# Reading a minibinder interface, change by change

A glutamate on one strand of the DUF2382 domain-containing protein is unusually busy: our starting minibinder pairs with its charge, packs against it and hydrogen-bonds to its backbone. That protein is our target, and the binder is a helical chain of 70 residues. All structures here are computed, and every verdict on binding comes from a prediction about the interface, with nothing measured.

Target: MKVLMKRERLPIVKPFDEVTVEVLQSPKAVEREIALKDGTVKKIEDYSIIVKPVSGKFESVTEKVVTKTEDGDEVVKPKKYDASELGDKAIMKLTSKAYEVLYDAWESKEITEGTKLKIKVSKKQNKTFYDEILVLGEETEDEEREEETEERVEQEKNEAKKVTQAKPKLKG

Starting binder: QSKKMKKILKKLKKYSKSEIVKDFLLIFEDNGPEEGIEYAIYRADEVENGKAQNLLYLAIVEYEKLYENQ

Structure prediction before any mutation:
Amino acid sequence: MKVLMKRERLPIVKPFDEVTVEVLQSPKAVEREIALKDGTVKKIEDYSIIVKPVSGKFESVTEKVVTKTEDGDEVVKPKKYDASELGDKAIMKLTSKAYEVLYDAWESKEITEGTKLKIKVSKKQNKTFYDEILVLGEETEDEEREEETEERVEQEKNEAKKVTQAKPKLKG
Amino acid sequence: QSKKMKKILKKLKKYSKSEIVKDFLLIFEDNGPEEGIEYAIYRADEVENGKAQNLLYLAIVEYEKLYENQ
């Protein structure tokens, strides 16, 4: 079977615990309004950022997994994905506070397209909180070459040294 | 609407003290299932009551099944 055309939607996700992402676009804020028959207007504020998932686990906003208990009840949870399962591009939902932080960082050029972020979240009363957003730096080639000089010794201890490649943050 | 969706909606009425559940039910009825489910997709994660949250998730799943079969 040959597919001539297929419109694809990006996965819509939230970080599950701790993730690394690459920023692809500026953060976005959208307000939508829903008019009810009685004239009431409900406002929905939607904050997101388009990213490349790099590592860690995410929960889908749209996809759920249904499991039956021994009593026959249905329990539904967001489907979880490793970053490697999400492809190159995803819509990552943000809280309003995380949006403000990332928007300010984007406008000040502390983050740009290509910047990697390490993000830590937690859940309290079913709500997701962004506890930490860390800008990861870029390594220099000189540091890699010096490390390469001691290649054999480095192999024995070094796989855990991935952290030394990260720089504290990007300055605009 | 499927028979299962109607059952889910009936059960959700018990949780109308939750503003999110109340609004979902109103939007679902007033603006139609698509608008209601979109609201639930955005807001169900914020519902503190676990049983109500689970019912909203079930509504989302049931709607997707109906949409895919059309």

That glutamate is the target's E74. The binder's helix 4 lies against it and V76, helix 2 covers the target's I34 to K42, and helix 3 reaches I44 and D46. Each step changes the running best, initially the starting binder, and is compared with it.

## Helix 4 and the surrounding contacts

Step 1. Would one anticipate a drop in predicted binding from N to F at position 54?

Result: Yes, much weaker binding is predicted. The binder's N54, on helix 4, hydrogen-bonds to the backbone of the target's E74 and V76. A phenyl ring cannot do that, which may be why the variant finds no reliable placement.

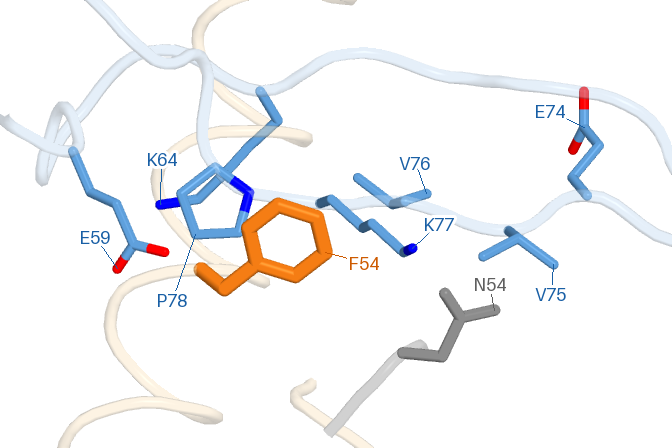
N to F at position 54, laid onto the earlier pose near target E74 and V76, with the old side chain gray, the new one orange and target residues blue. Throughout, dashed lines are the polar contacts of just the one model drawn; the text goes by what most predictions agree on, which may be fewer bonds.

Step 2. Is G to P at position 50 likely to strengthen predicted binding?

Result: No, it is predicted to be neutral. Glycine and proline both only graze the target's N126, although the binder's Y42 stops packing on target D46. This early part of helix 4 seems to tolerate a rigid residue.

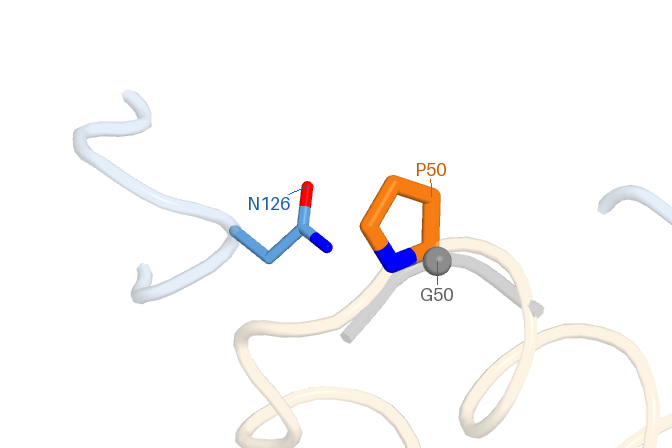
G to P at position 50, beside target N126.

Step 3. A quick check on D to Q at position 23, D to Y at 30, D to L at 45 and L to H at 58: gain, loss or wash?

Result: A large predicted loss, with no dependable pose. The binder's D23 and D45 had salt bridges to the target's K42 and K14, D30 bonded to the backbone of target K37, and L58 packed on target E74 and V76. Removing acids from a lysine-rich surface plausibly hurts, but we cannot single one out.

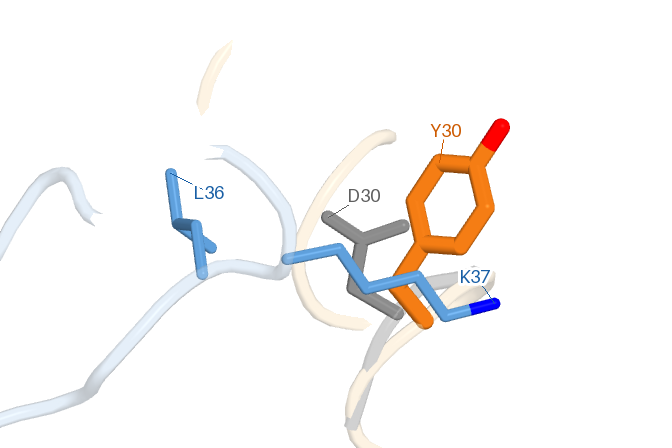
D to Y at position 30, laid onto the earlier pose near target L36 and K37.

Step 4. Would N to D at position 54 set this binder back?

Result: Yes, predicted binding worsens sharply, and the pose becomes uncertain. Aspartate is close to asparagine in shape, but it cannot donate a hydrogen bond and it brings negative charge toward the target's E74. Together with step 1, this suggests the site needs the amide itself.

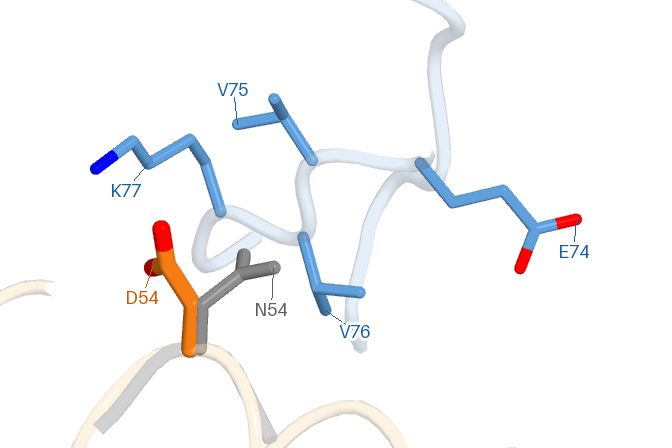
N to D at position 54, near target E74 and V76.

Step 5. Should we expect predicted binding to fall with K to S at position 4, E to A at 35, E to P at 38 and I to A at 41?

Result: Yes, it is predicted to fall a long way, and no convincing complex is modelled. The binder's K4 and E38 had salt bridges to the target's E74 and R32, while E35 and I41 made only glancing contact. Losing those charges could matter, as could a proline within helix 3.

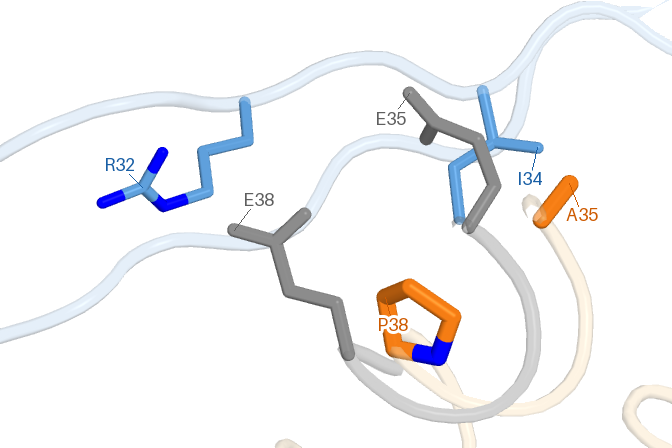
E to A at position 35 and E to P at 38, near target R32 and I34.

Step 6. Is E to Q at position 64 likely to strengthen predicted binding?

Result: Yes, stronger binding is predicted, and this becomes the running best. The binder's E64, on helix 4, only brushed the target's T62, whereas glutamine hydrogen-bonds to its backbone. The likely reason mirrors step 4: an amide can donate to a backbone carbonyl, and a carboxylate cannot.

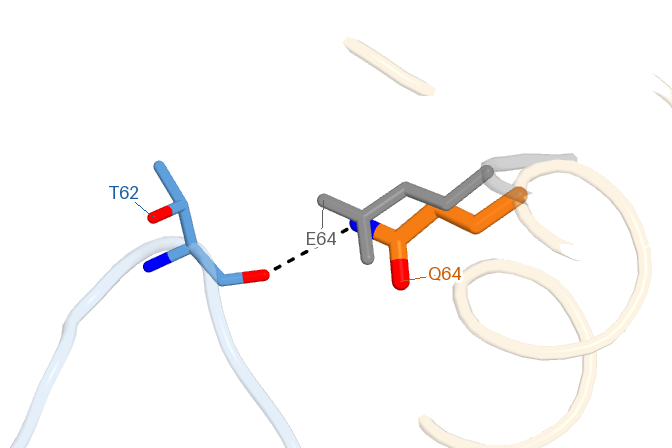
E to Q at position 64, beside target T62.

## The side chains facing V76, I44 and L36

Step 7. Gain, loss or wash for E to Y at position 35, G to A at 36, G to D at 50 and Y to W at 57?

Result: A predicted loss. Tryptophan keeps the tyrosine's packing on the target's K64, V76 and P78 and adds K77, while the other new residues contribute little contact. The binder's Q53 gains a hydrogen bond to target N126, but its E48 loses its bonds to N126 and K127. A broader ring does not guarantee a better design.

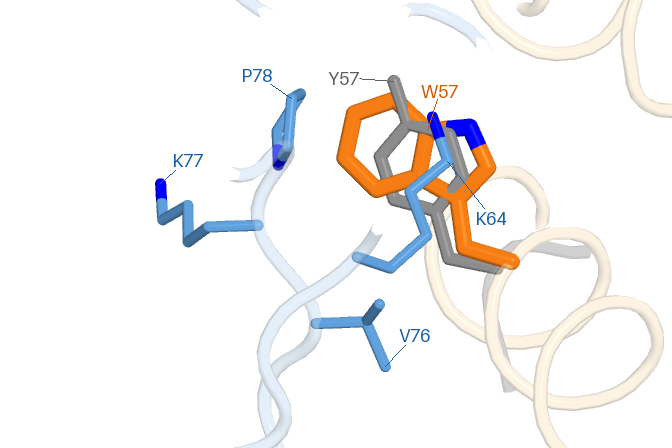
Y to W at position 57, against target K64, V76, K77 and P78.

Step 8. Would K to M at position 4, E to K at 46, N to Y at 49 and Y to M at 57 be a move backward?

Result: Yes, a large one in predicted binding. The binder's M4 cannot keep the salt bridge to target E74, and M57 no longer reaches target P78. Its K46 only skims the target's like-charged K127, and Y49 holds no steady contact. The lost bridge and reduced packing are plausible causes, though neither is isolated.

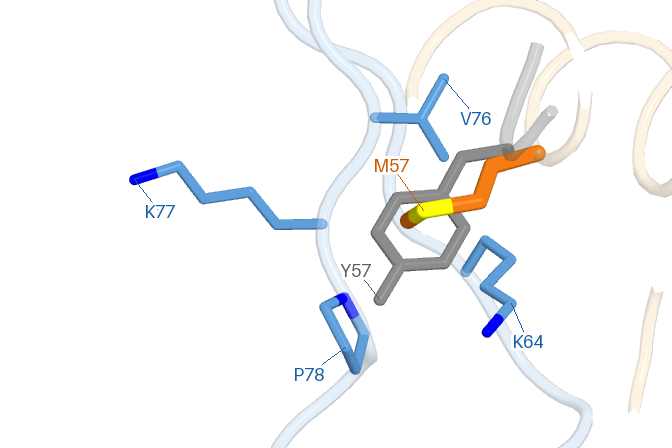
Y to M at position 57, near target K64, V76 and P78.

Step 9. Would one anticipate a drop in predicted binding from K to D at position 17, L to D at 26, Y to N at 42 and N to T at 54?

Result: Yes, weaker binding is predicted. In helix 3, the binder's Y42 packed on target I44 and D46 and bonded to the backbone of E45; the smaller asparagine hardly reaches that strand. Threonine at 54 gives up the backbone bonds to target E74 and V76. The binder's D26 still packs on target L36 and position 17 stays out of contact, so 42 and 54 are the likelier causes.

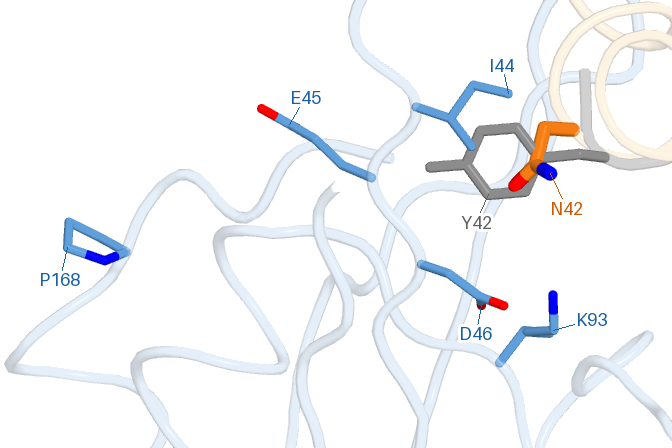
Y to N at position 42, near target I44, E45 and D46.

Step 10. Are I to L at position 27, D to N at 30, Y to F at 57 and L to K at 58 likely to strengthen predicted binding?

Result: No, they are predicted to weaken it greatly. The contacts explain little: positions 27, 57 and 58 keep their partners, and the backbone bond from position 30 moves from target K37 to A35. Placing a charged lysine against the target's V76 may be costly.

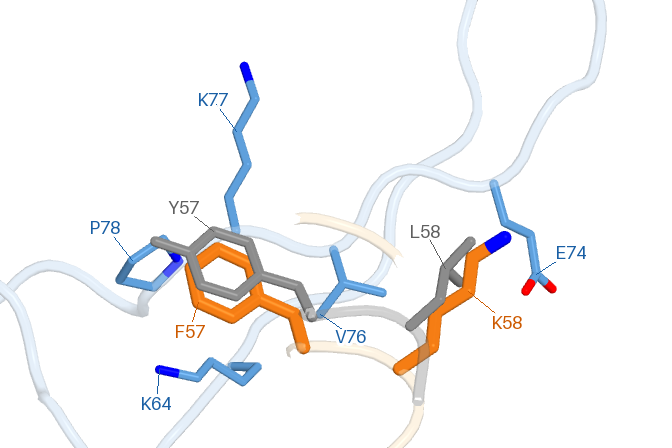
Y to F at position 57 and L to K at 58, near target E74, V76 and P78.

Step 11. What about L to E at position 26: gain, loss or wash?

Result: A predicted wash, so the leucine stays. Glutamate on helix 2 still packs on the target's L36, presumably through its methylene groups while its charge stays exposed.

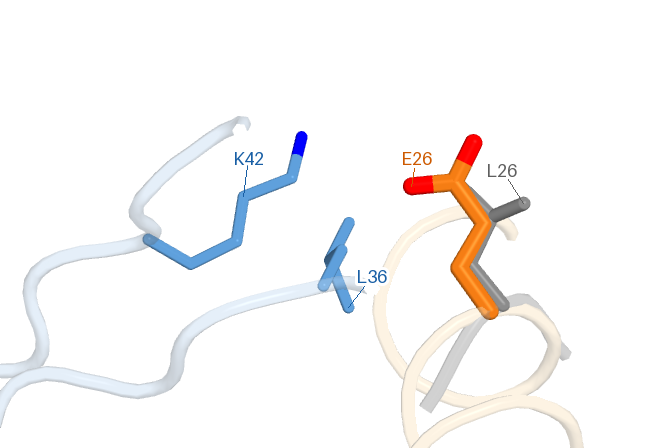
L to E at position 26, near target L36 and K42.

## Helices 2 and 3 and the loop facing N126

Step 12. Would R to N at position 43 set the binder back?

Result: No, the prediction is more like standing still. Neither side chain at this helix 3 position holds a steady target contact. The neighbouring Y42 adds packing on target V61, without evident benefit.

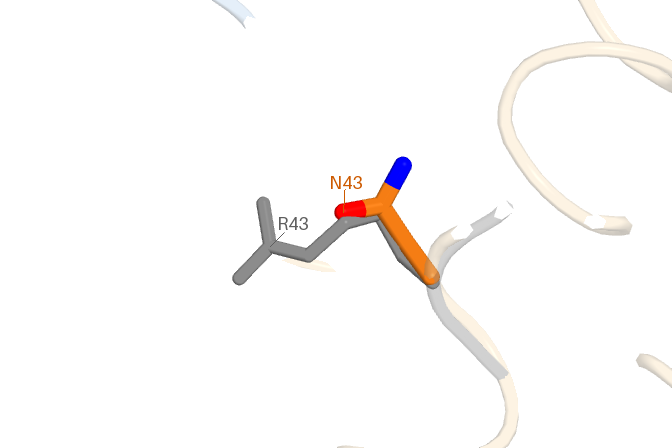
R to N at position 43, with no target residue close enough to draw.

Step 13. Should we expect predicted binding to fall with Y to S at position 42, V to S at 47, N to Y at 54 and V to K at 61?

Result: Yes, far weaker binding is predicted, with no trustworthy pose. The binder gives up the ring that lay on target I44, the amide at 54, and the valine that packed on target K64 and V66. Its V47 was only lightly engaged. Given steps 1 and 4, the change at 54 might suffice alone.

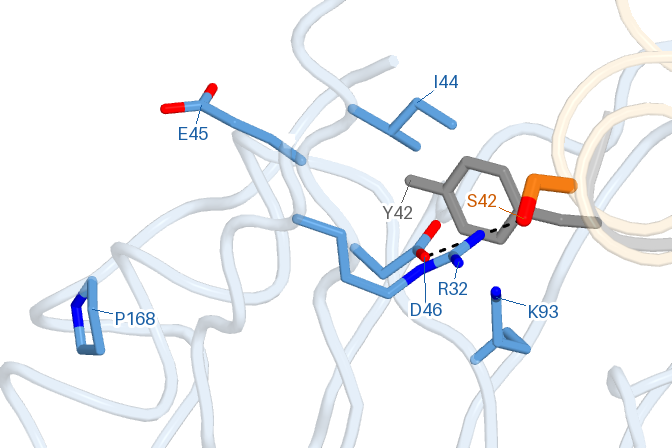
Y to S at position 42, near target I44, E45 and D46.

Step 14. Are D to R at position 30, V to L at 47, E to D at 48 and Y to F at 57 likely to strengthen predicted binding?

Result: No, a steep decline is predicted. The binder's R30 spreads over the target's A35 to K37, but puts positive charge beside that lysine. In the loop, the shorter D48 loses the bonds to target N126 and K127, while L47 remains peripheral. F57 packs as tyrosine did, yet it also appears in step 10, so the missing hydroxyl may matter.

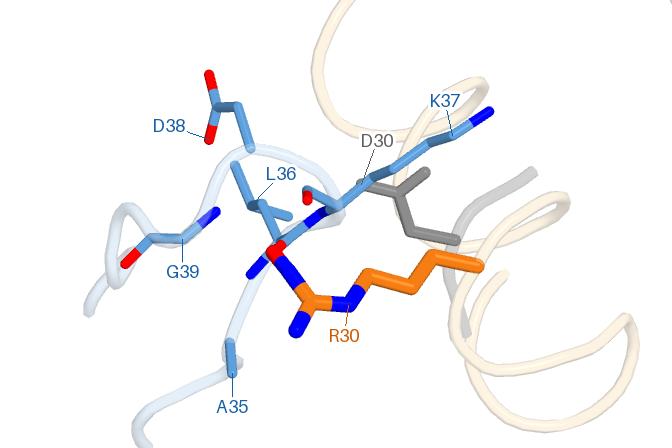
D to R at position 30, along target A35, L36 and K37.

Step 15. Gain, loss or wash for E to L at position 19, D to E at 45, N to D at 49 and Q to M at 64?

Result: A predicted loss. The binder's E45 keeps the salt bridge to target K14, and position 49 gives up only a faint contact. However, L19 cannot pair with target K42, and M64 drops the T62 backbone bond gained in step 6. Those lost polar contacts are the likeliest explanation.

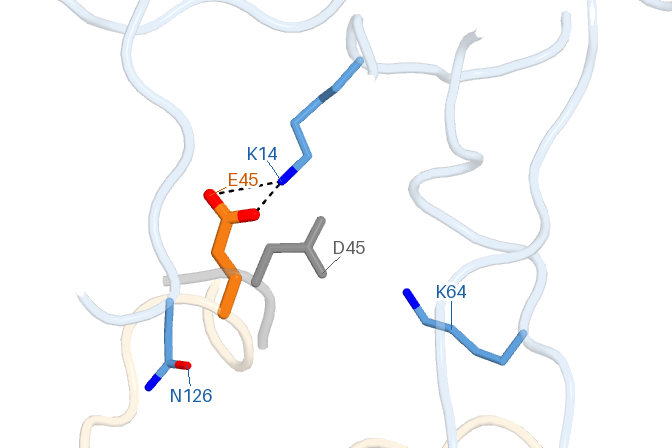
D to E at position 45, near target K14.

Step 16. Would E to V at position 35, E to D at 38, G to P at 50 and Q to N at 53 be a move backward?

Result: No, predicted binding moves forward, and all four changes join the running best. The binder's V35 packs on target I34, a good hydrophobic match, and N53 hydrogen-bonds to target N126, where glutamine only packed. The gain comes even though D38 loses the bridge to target R32, E48 releases N126 and K127, and the binder's D45 sits near the like-charged target E59. Proline, now out of contact, was neutral alone in step 2, but no single change can take the credit.

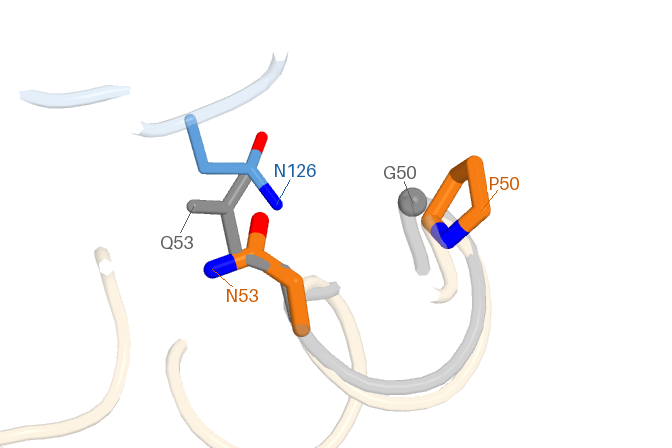
Q to N at position 53 and G to P at 50, near target N126.

Step 17. Would one anticipate a drop in predicted binding from E to K at position 29?

Result: No, comparable binding is predicted, and the change is not kept. Neither residue at this helix 2 position has a lasting target contact. The binder's D45 is no longer close to target E59, with no clear benefit.

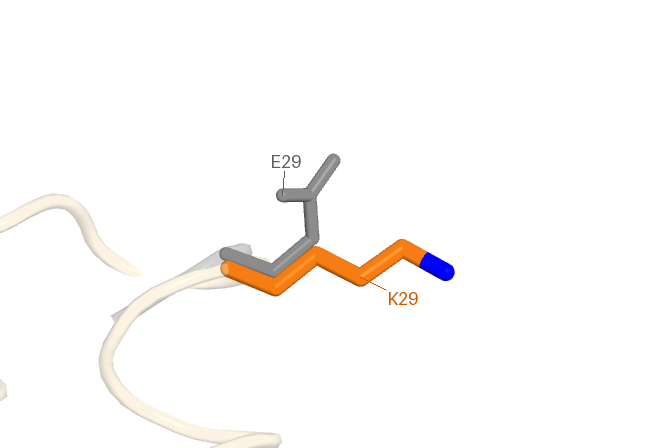
E to K at position 29, with no target residue near enough to draw.

## What this target wants

The best design is the one from step 16, which also carries Q64 from step 6. It is predicted to bind far better than the starting binder, with a confidently modelled interface.

Final binder: QSKKMKKILKKLKKYSKSEIVKDFLLIFEDNGPEVGIDYAIYRADEVENPKANNLLYLAIVEYQKLYENQ

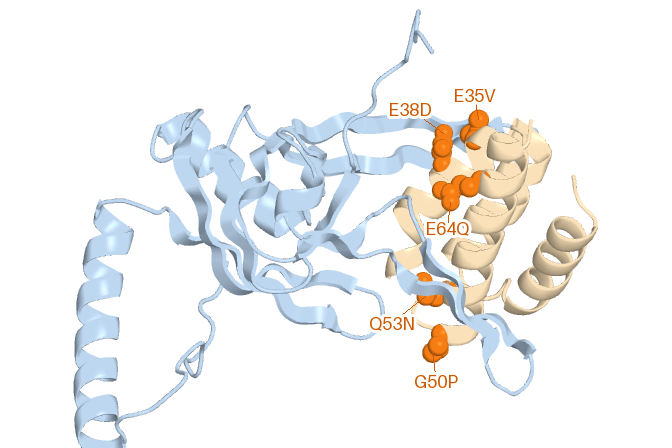
The final complex, with the target pale blue, the binder pale orange and side chains that differ from the start as orange spheres.

The predictions favor amides where helix 4 meets the target's backbone: N54 against E74 and V76, and Q64 against T62. These have the firmest support, because each position was changed alone. Less directly, they favor binder N53 beside target N126.

For packing, they favor the binder's Y57, L58 and V61 over the target's K64, V66, V76 and P78, with Y42 on target I44 and V35 on target I34. For charge, they favor keeping the binder's acids at 19, 23, 30 and 45 near target lysines, and its K4 opposite target E74. This evidence comes from grouped changes, so it is less certain.

Binder positions 26, 29, 43 and 50 tolerate the single changes tried, and the salt bridges from 38 and 48 appear dispensable. Above all, the predictions argue against replacing N54. They also caution against shrinking Y42, swapping Y57, or putting lysine at 58 or 61.